Interviewer: The target is trafficking protein particle complex subunit 2-like protein, from Cryptophyceae.

Its sequence is: MIECLCIIEKDNFPALLRVYSGGKDLNKYHYMCYCAIDIFEEKEQAARAGGVGKQVDSYLGTLYPAQEHKIHGYITNTGVRMVMILDEKDGKDGSLVKAFFKKLHSLHAECVSNPFHRDGQPIVSKKLERDLEALVRLWNSDAFSLR

The starting minibinder is: SEVREKQAELLDVLIKLSNENAEIFRKKAPVAYKFQQKLIQQIKDMIENGEDEELTEANLDTLIELLETYANRIFGDGKEKVEEPKEVLKRIRQ

Modelled complex:
């Protein structure tokens, strides 16, 4: 099941952070997302050192190992970073995780195309919240598909 | 209580690991390190003041995650043998 979703815009600003595990320890998820920022920087730097790797897949796979969580990362070509934290028991493979990120990316792109959107501020889109809730519900009920 | 004693012990271990590896952590994980120092101080203040018993359980979960992340960042780079975070915690508790 999805425990946390985070969208990190420029200047390491978490424009969206949603916790779905009952909200018992928000500080834990904030910390995990901030650790993810450091890992994004590390992976991006390694890709640049490899040369042609600058066309790296937007889906970065698991960002770092954790015992009770699966922490996945995605980066758009505009530099927006996305984090999805799954519980350890979530058995869906990387192709489904990547497909979810692509849908999340589309929702974010639609949201930021609104002329009232302000960079560096929390996302305040009811359409995004509604559409995101629907996606999370599909994922957690095993109804999420590659389409 | 026994829960608070365990939290104080884990917090002491975390502070020790943070101090011993501060330069490496600041270099490799500056964003996480800054937030971690803030959390350590908050948990320390709550424990010293005896505030909010519901936060006591949440603080324990947070301390365990911090220790796990520290172990993964310090030992998981492939330069040294890597231990499971739970094994690191067991060894340090002795």
């Amino acid at each position: 099941m999805i425990e946390c979703l985070c969208i990190i815009e420029k200047d390491n600003f978490p424009a969206l952070l949603r916790v779905y595990s009952g909200g018992k320890d928000l500080n834990k998820y904030h910390y995990m997302c901030y650790c993810a920022i450091d890992i994004f920087e590390e992976k991006e730097q390694a890709a640049r050192a490899g040369g042609v790797g600058k066309q790296v897949d937007s889906y970065l796979g698991t960002l770092y190992p954790a015992q009770e969580h699966k922490i996945h990362g995605y980066i758009t070509n505009t530099g927006v970073r996305m984090v999805m934290i799954l519980d350890e028991k979530d058995g869906k493979d990387g192709s489904l995780v990547k497909a979810f990120f692509k849908k999340l990316h589309s929702l974010h792109a639609e949201c930021v195309s609104n002329p009232f959107h302000r960079d560096g501020q929390p996302i305040v889109s009811k359409k995004l919240e509604r559409d995101l809730e629907a996606l999370v519900r599909l994922w957690n009920s095993d109804a999420f598909s590659l389409r | 209580s026994e829960v608070r004693e365990k939290q104080a012990e884990l917090l002491d271990v975390l502070i020790k690991l943070s101090n011993e590896n501060a330069e490496i952590f600041r270099k490799k994980a500056p964003v996480a390190y800054k937030f971690q120092q803030k959390l350590i101080q908050q948990i320390k203040d709550m424990i010293e003041n005896g505030e909010d018993e519901e936060l006591t359980e949440a603080n324990l979960d947070t301390l365990i995650e911090l220790l796990e992340t520290y172990a993964n960042r310090i030992f998981g780079d492939g330069k040294e043998k890597v231990e499971e975070p739970k094994e690191v915690l067991k060894r340090i508790r002795q």

Designer: Every structure here, and every verdict on binding, is computed rather than measured.

Interviewer: Would E5A/V31Q leave the binder holding the target any differently from the starting design?

Designer: Yes, far more strongly in the prediction, so this becomes the template, the design that new mutations build on. Binder Gln31, in helix 2, keeps valine's contacts with target Tyr34 and Ile37 and its backbone hydrogen bond to Asp38, and adds packing against Asn12 and Asp38. Binder Thr62 also meets target Lys28. Binder position 5 has no steady contact either way, so the longer, polar glutamine is the likelier cause, though it isn't tested alone.

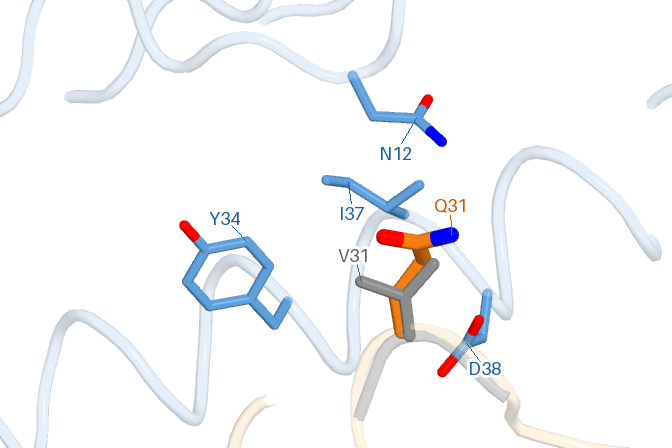
V31Q, with the old side chain gray, the new one orange, and target Asn12, Tyr34, Ile37 and Asp38 blue. Only one of the repeated predictions is pictured each time, with dashes for its possible hydrogen bonds; the text goes by what most predictions agree on, which may be fewer bonds.

Interviewer: In which direction does A29M push binding?

Designer: Upward, by prediction, and it joins the template. In a binder loop, Ala29 touches only target Asp38, while Met29 also reaches Cys35. The flexible, nonpolar chain probably covers surface that alanine is too short for.

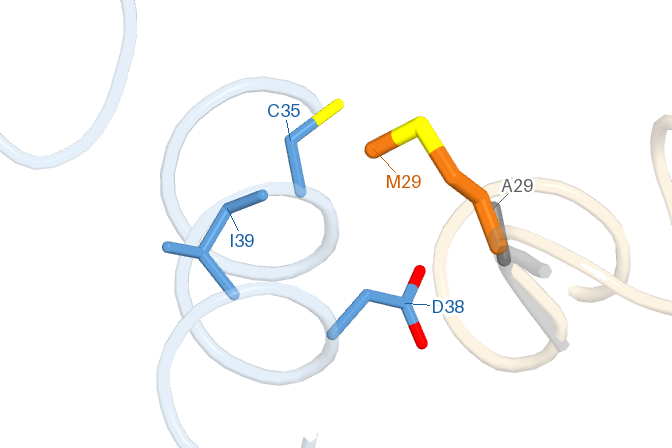
A29M beside target Cys35, Asp38 and Ile39.

Interviewer: How would T62V/L66F change the interaction with the target?

Designer: It is predicted to weaken it, so the template stays. In binder helix 3, position 62 keeps target Tyr31 but trades Asn27 for Lys28, and position 66 adds target Cys35. Meanwhile, binder Glu65 loses its hydrogen bond and packing with target Tyr31, which may outweigh the gains.

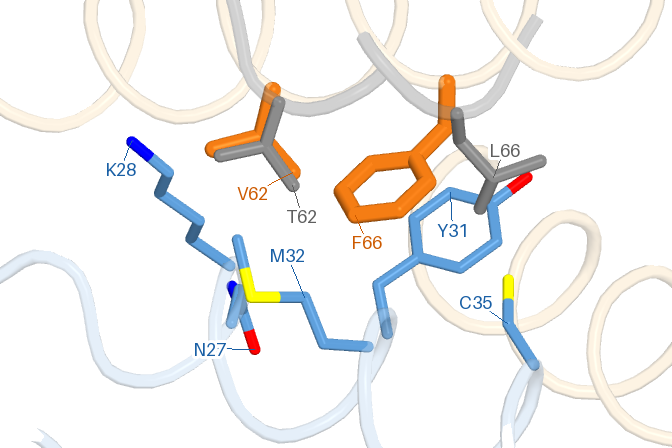
T62V/L66F with target Asn27, Lys28, Tyr31 and Cys35.

Interviewer: Would Q31R/D52L bind any differently from the template?

Designer: Yes, far more weakly, as modelled. Binder Arg31 keeps the backbone hydrogen bond and forms salt bridges with target Asp38 and Glu41, while binder loop position 52 loses only a glancing touch on target Lys24. Those contacts don't explain the drop.

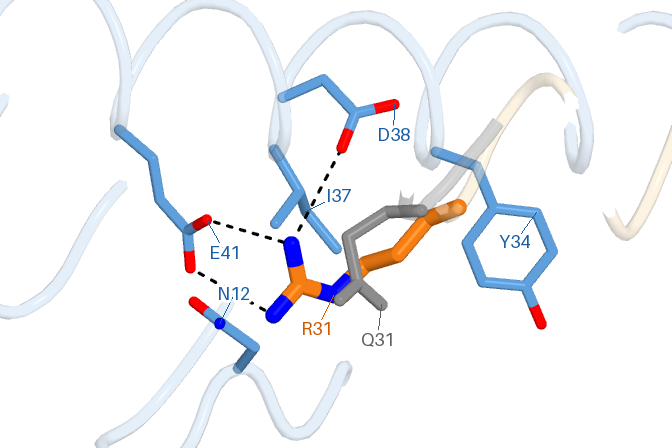
Q31R among target Tyr34, Ile37, Asp38 and Glu41.

Interviewer: Which way does A32I/L39F move binding?

Designer: Sharply downward in the prediction, with no reliable placement of the binder. In the template, binder Ala32 sits against target Cys35 while its backbone hydrogen-bonds to Asp38, and binder Leu39 rests on target Asn27. A branched isoleucine may not fit so close an approach, but either mutation could be responsible.

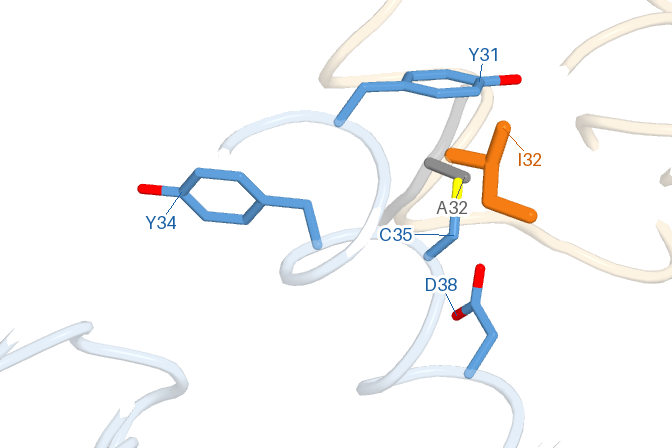
A32I near target Tyr31, Tyr34, Cys35 and Asp38.

Interviewer: What would A32K/E65D do to the interaction?

Designer: It is expected to weaken it greatly, and no trustworthy complex emerges. Lysine again puts bulk where binder Ala32 meets target Cys35, and aspartate may be too short to keep binder Glu65's hydrogen bond to target Tyr31. This round can't separate the two.

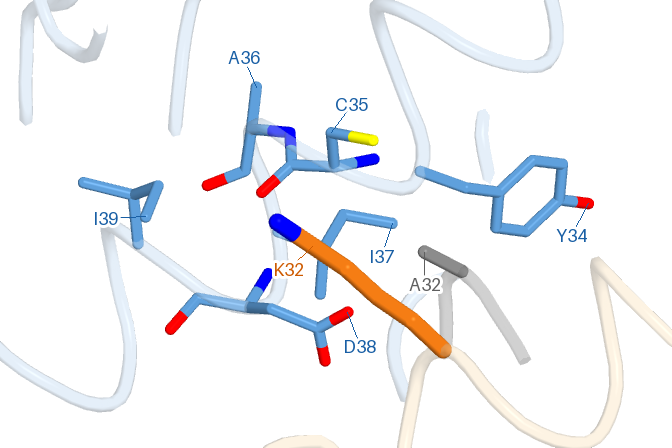
A32K laid onto the template's pose, by target Tyr34, Cys35 and Asp38.

Interviewer: Would P30K/F35A make the binder hold on any differently?

Designer: Yes, its predicted hold is far weaker, and its position uncertain. The template's Pro30 touches target Asp38, and its Phe35 nestles among target Asn27, His30, Tyr31 and Tyr34. Alanine would leave that largely aromatic patch unfilled, and losing proline might also loosen the start of helix 2.

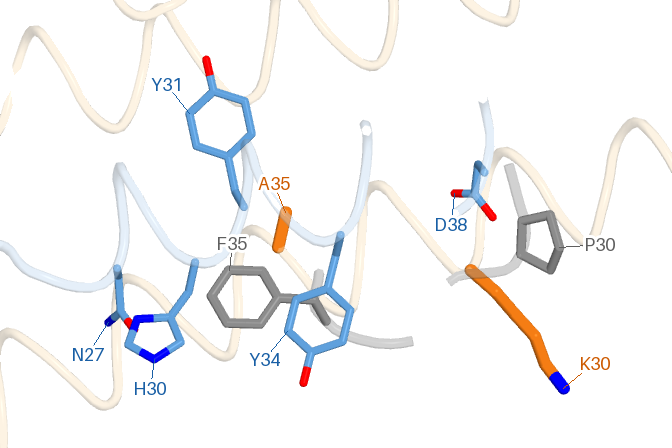
P30K/F35A laid onto the template's pose, with target Asn27, His30, Tyr31, Tyr34 and Asp38.

Interviewer: In which direction does F35N alone push binding?

Designer: Steeply downward, as computed. Binder Asn35 still touches target Tyr31 and Tyr34, but not Asn27 or His30. Binder Leu39 shifts from target Asn27 to Tyr31, binder Thr62 also leaves Asn27, and binder Glu65 loses its hydrogen bond. A small polar side chain apparently can't replace the ring, which seems to steady its neighbours too.

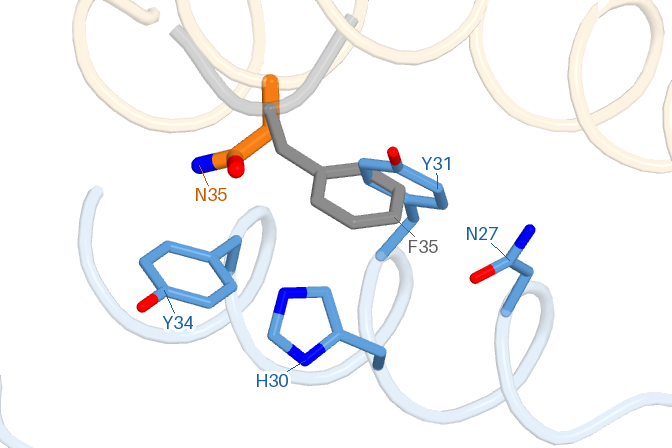
F35N facing target Asn27, His30, Tyr31 and Tyr34.

Interviewer: How would Q31L/A58G affect the interaction?

Designer: It would weaken it, according to the prediction. Binder Leu31 keeps the backbone hydrogen bond and even touches target Asn12 and Tyr34, which Gln31 no longer does in the current template, so lost packing there isn't the explanation. Binder position 58 gives up a faint contact with target Asp25. Glycine may destabilize helix 3, or leucine may suit the acidic surroundings less well.

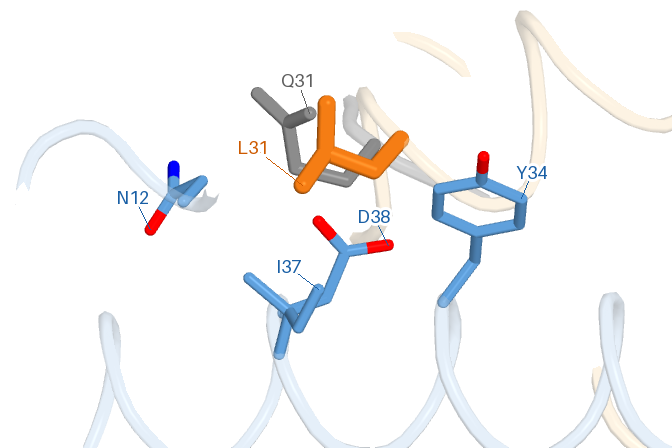
Q31L with target Asn12, Tyr34, Ile37 and Asp38.

Interviewer: Would R73K bind any differently from the template?

Designer: No, predicted binding is essentially the same, and the template keeps Arg73. Either side chain extends from helix 3 to lie against target Ile39 and form a salt bridge with Glu42. A long, positively charged residue seems to be enough.

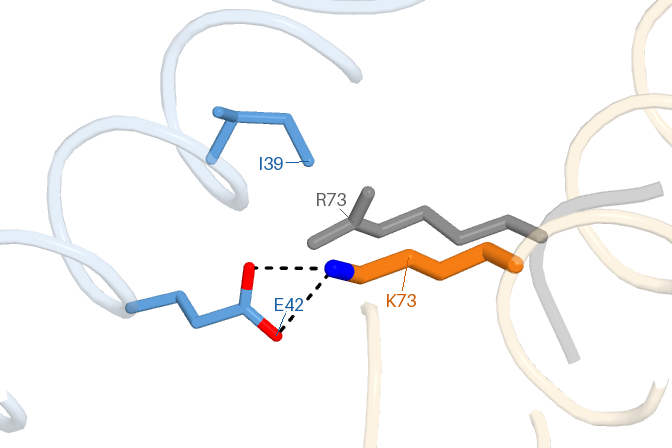
R73K next to target Ile39 and Glu42.

Interviewer: Where does F35Y/L39F take binding?

Designer: Downward, in the model. Binder Tyr35 stays against target His30, Tyr31 and Tyr34 and gains hydrogen bonds to Asn27, including its backbone. Binder Phe39 touches that asparagine as leucine does, but binder Gln42 loses its hydrogen bond to it. The larger side chains may crowd this spot.

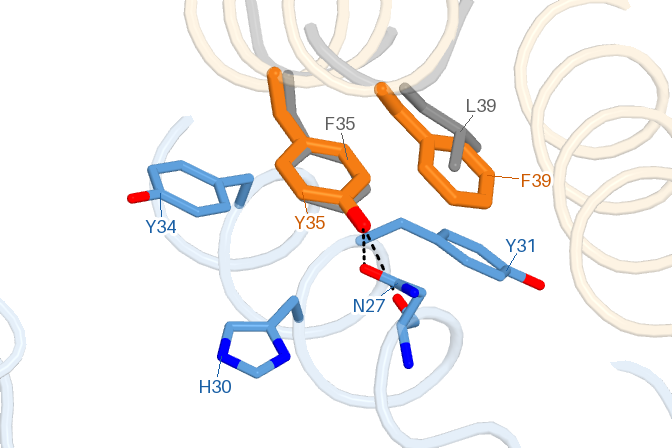
F35Y/L39F alongside target Asn27, His30, Tyr31 and Tyr34.

Interviewer: How would M29Y change the interaction?

Designer: It is predicted to weaken it severely. Binder Tyr29 keeps target Asp38 but loses Cys35, and the hydrogen bond from binder Glu65 to target Tyr31 disappears. Both alanine and tyrosine miss that cysteine, which suggests methionine's flexible reach matters more than size.

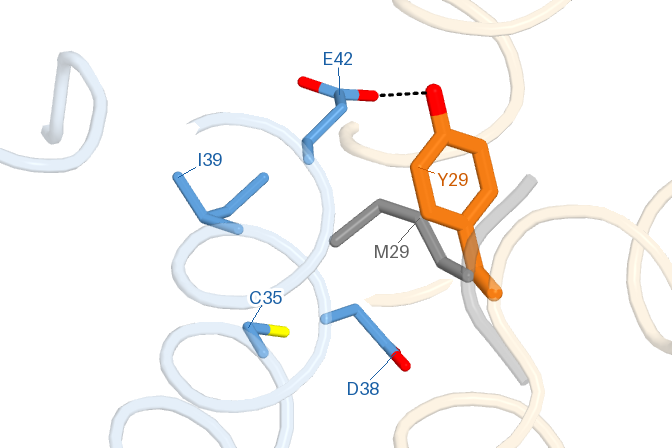
M29Y near target Cys35, Asp38, Ile39 and Glu42.

Interviewer: Would L66K leave the binder gripping any differently?

Designer: Yes, more weakly, by prediction. Binder Lys66 still lies against target Tyr31 and adds a backbone hydrogen bond to it. However, binder Glu65 loses its hold on that tyrosine, and binder Thr62 leaves target Asn27. As in the round with phenylalanine here, leucine seems more compatible with the neighbouring contacts.

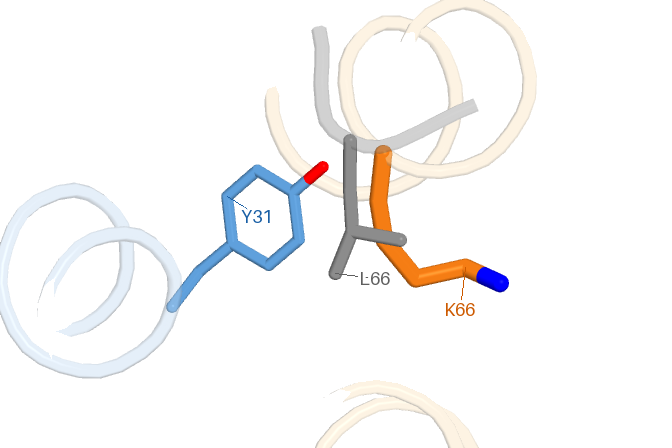
L66K beside target Tyr31.

Interviewer: In which direction does Q31E/N59A push binding?

Designer: Far downward, as computed, with no dependable bound arrangement. Glutamate at binder position 31 would put a negative charge beside target Asp38, and alanine removes the side chain with which binder Asn59 can hydrogen-bond to target Asn27. Either could contribute.

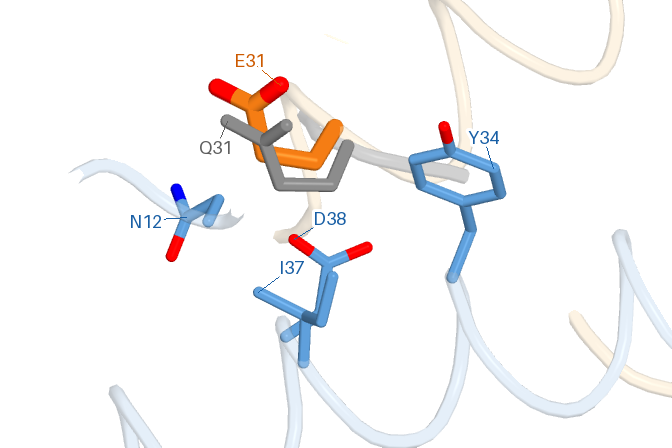
Q31E laid onto the template's pose, with target Asn12, Tyr34, Ile37 and Asp38.

Interviewer: What would Q31T/T62K do to the interaction?

Designer: It is expected to weaken it greatly, and the new contacts are too uncertain to read. Threonine is short and branched like the original valine, so it may lack binder Gln31's reach across target Asp38. Lysine may also be too long where binder Thr62 meets target Asn27 and Tyr31.

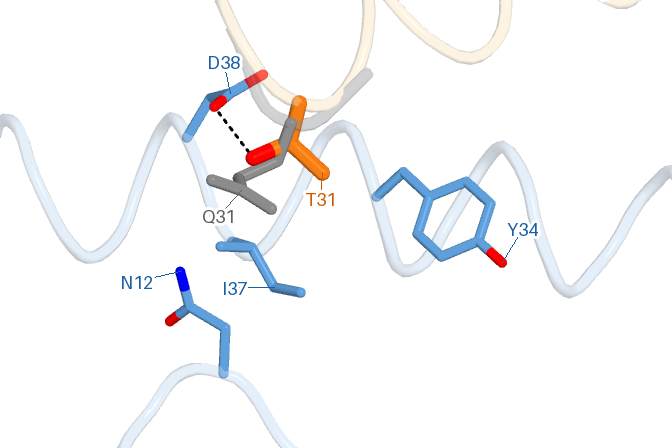
Q31T among target Asn12, Tyr34, Ile37 and Asp38.

Interviewer: Would P30D/F35G bind any differently from the template?

Designer: Yes, far more weakly in the prediction, without settling into a credible position. Glycine removes binder Phe35's ring from the target's aromatic patch, and aspartate replaces binder Pro30 with a charge that could repel target Asp38. The ring's loss fits the F35N result, though it isn't isolated here.

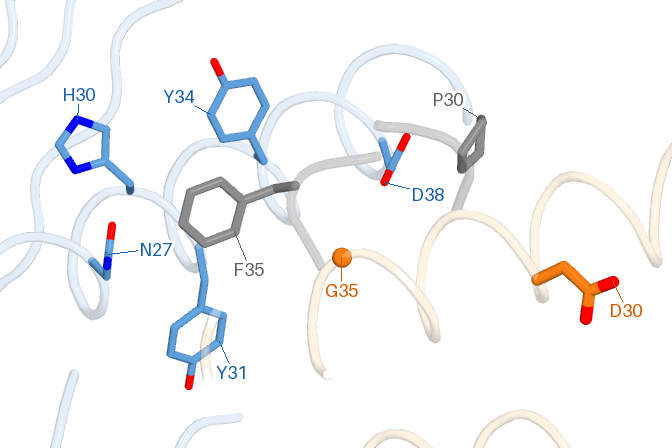
P30D/F35G laid onto the template's pose, by target His30, Tyr31, Tyr34 and Asp38.

Interviewer: Which way does E84K/K86R move binding?

Designer: Upward, as modelled, and both mutations enter the template. These positions in binder helix 4 have no steady target contact before or after, so contacts don't explain the gain. A more positive overall charge or an effect on the helix is possible, but that is conjecture.

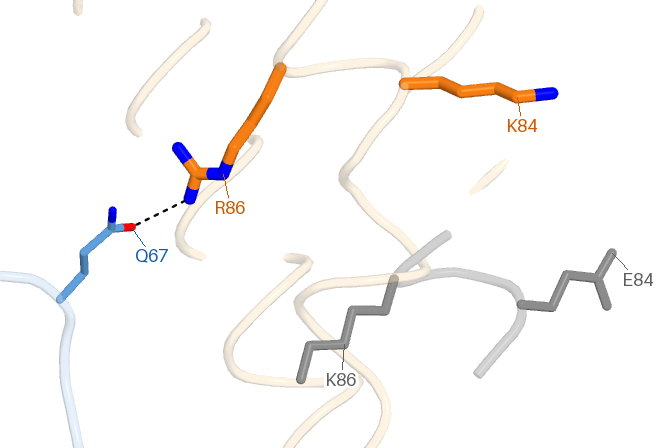
E84K/K86R with target Gln67, the old binder laid onto the new pose.

Interviewer: Which design comes out best overall?

Designer: The one carrying E5A/A29M/V31Q/E84K/K86R. It is predicted to bind far better than the start, with a confidently modelled interface.

Its sequence is: SEVRAKQAELLDVLIKLSNENAEIFRKKMPQAYKFQQKLIQQIKDMIENGEDEELTEANLDTLIELLETYANRIFGDGKEKVEKPREVLKRIRQ

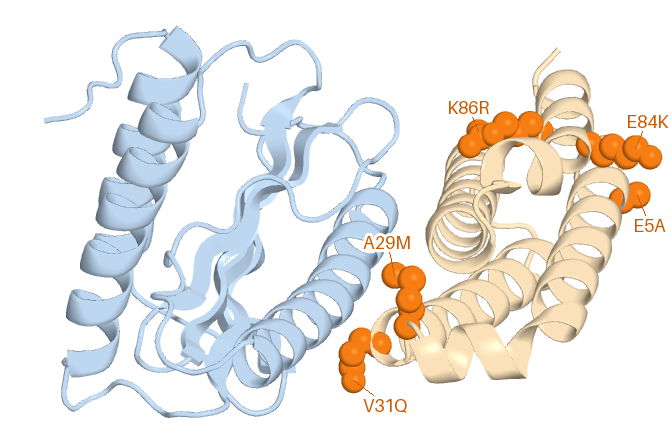
The whole final complex, with the target pale blue, the binder pale orange, and side chains that differ from the start as orange spheres.

Interviewer: What does this target want from a binder?

Designer: The predictions favor helices 2 and 3 lying along the target helix that runs through Asn27 to Glu42. On the binder, they favor phenylalanine at 35 for the aromatic patch, flexible methionine at 29 to reach target Cys35, and long, neutral glutamine at 31. Binder Pro30 and small Ala32 appear worth keeping, with the backbone at 31 and 32 hydrogen-bonding to target Asp38, though the evidence for all three positions comes from paired mutations.

They also favor keeping binder Thr62, Glu65 and Leu66 around target Tyr31, and binder Leu39 with the hydrogen-bonding Gln42 and Asn59 around target Asn27. Binder position 73 takes arginine or lysine opposite target Glu42.

In the binder, they argue against shrinking 35, tyrosine at 29 and lysine at 66, and less certainly against bulk at 32 or acidic residues at 30 and 31. An added hydrogen bond or salt bridge doesn't ensure better predicted binding, particularly when existing contacts are lost alongside it.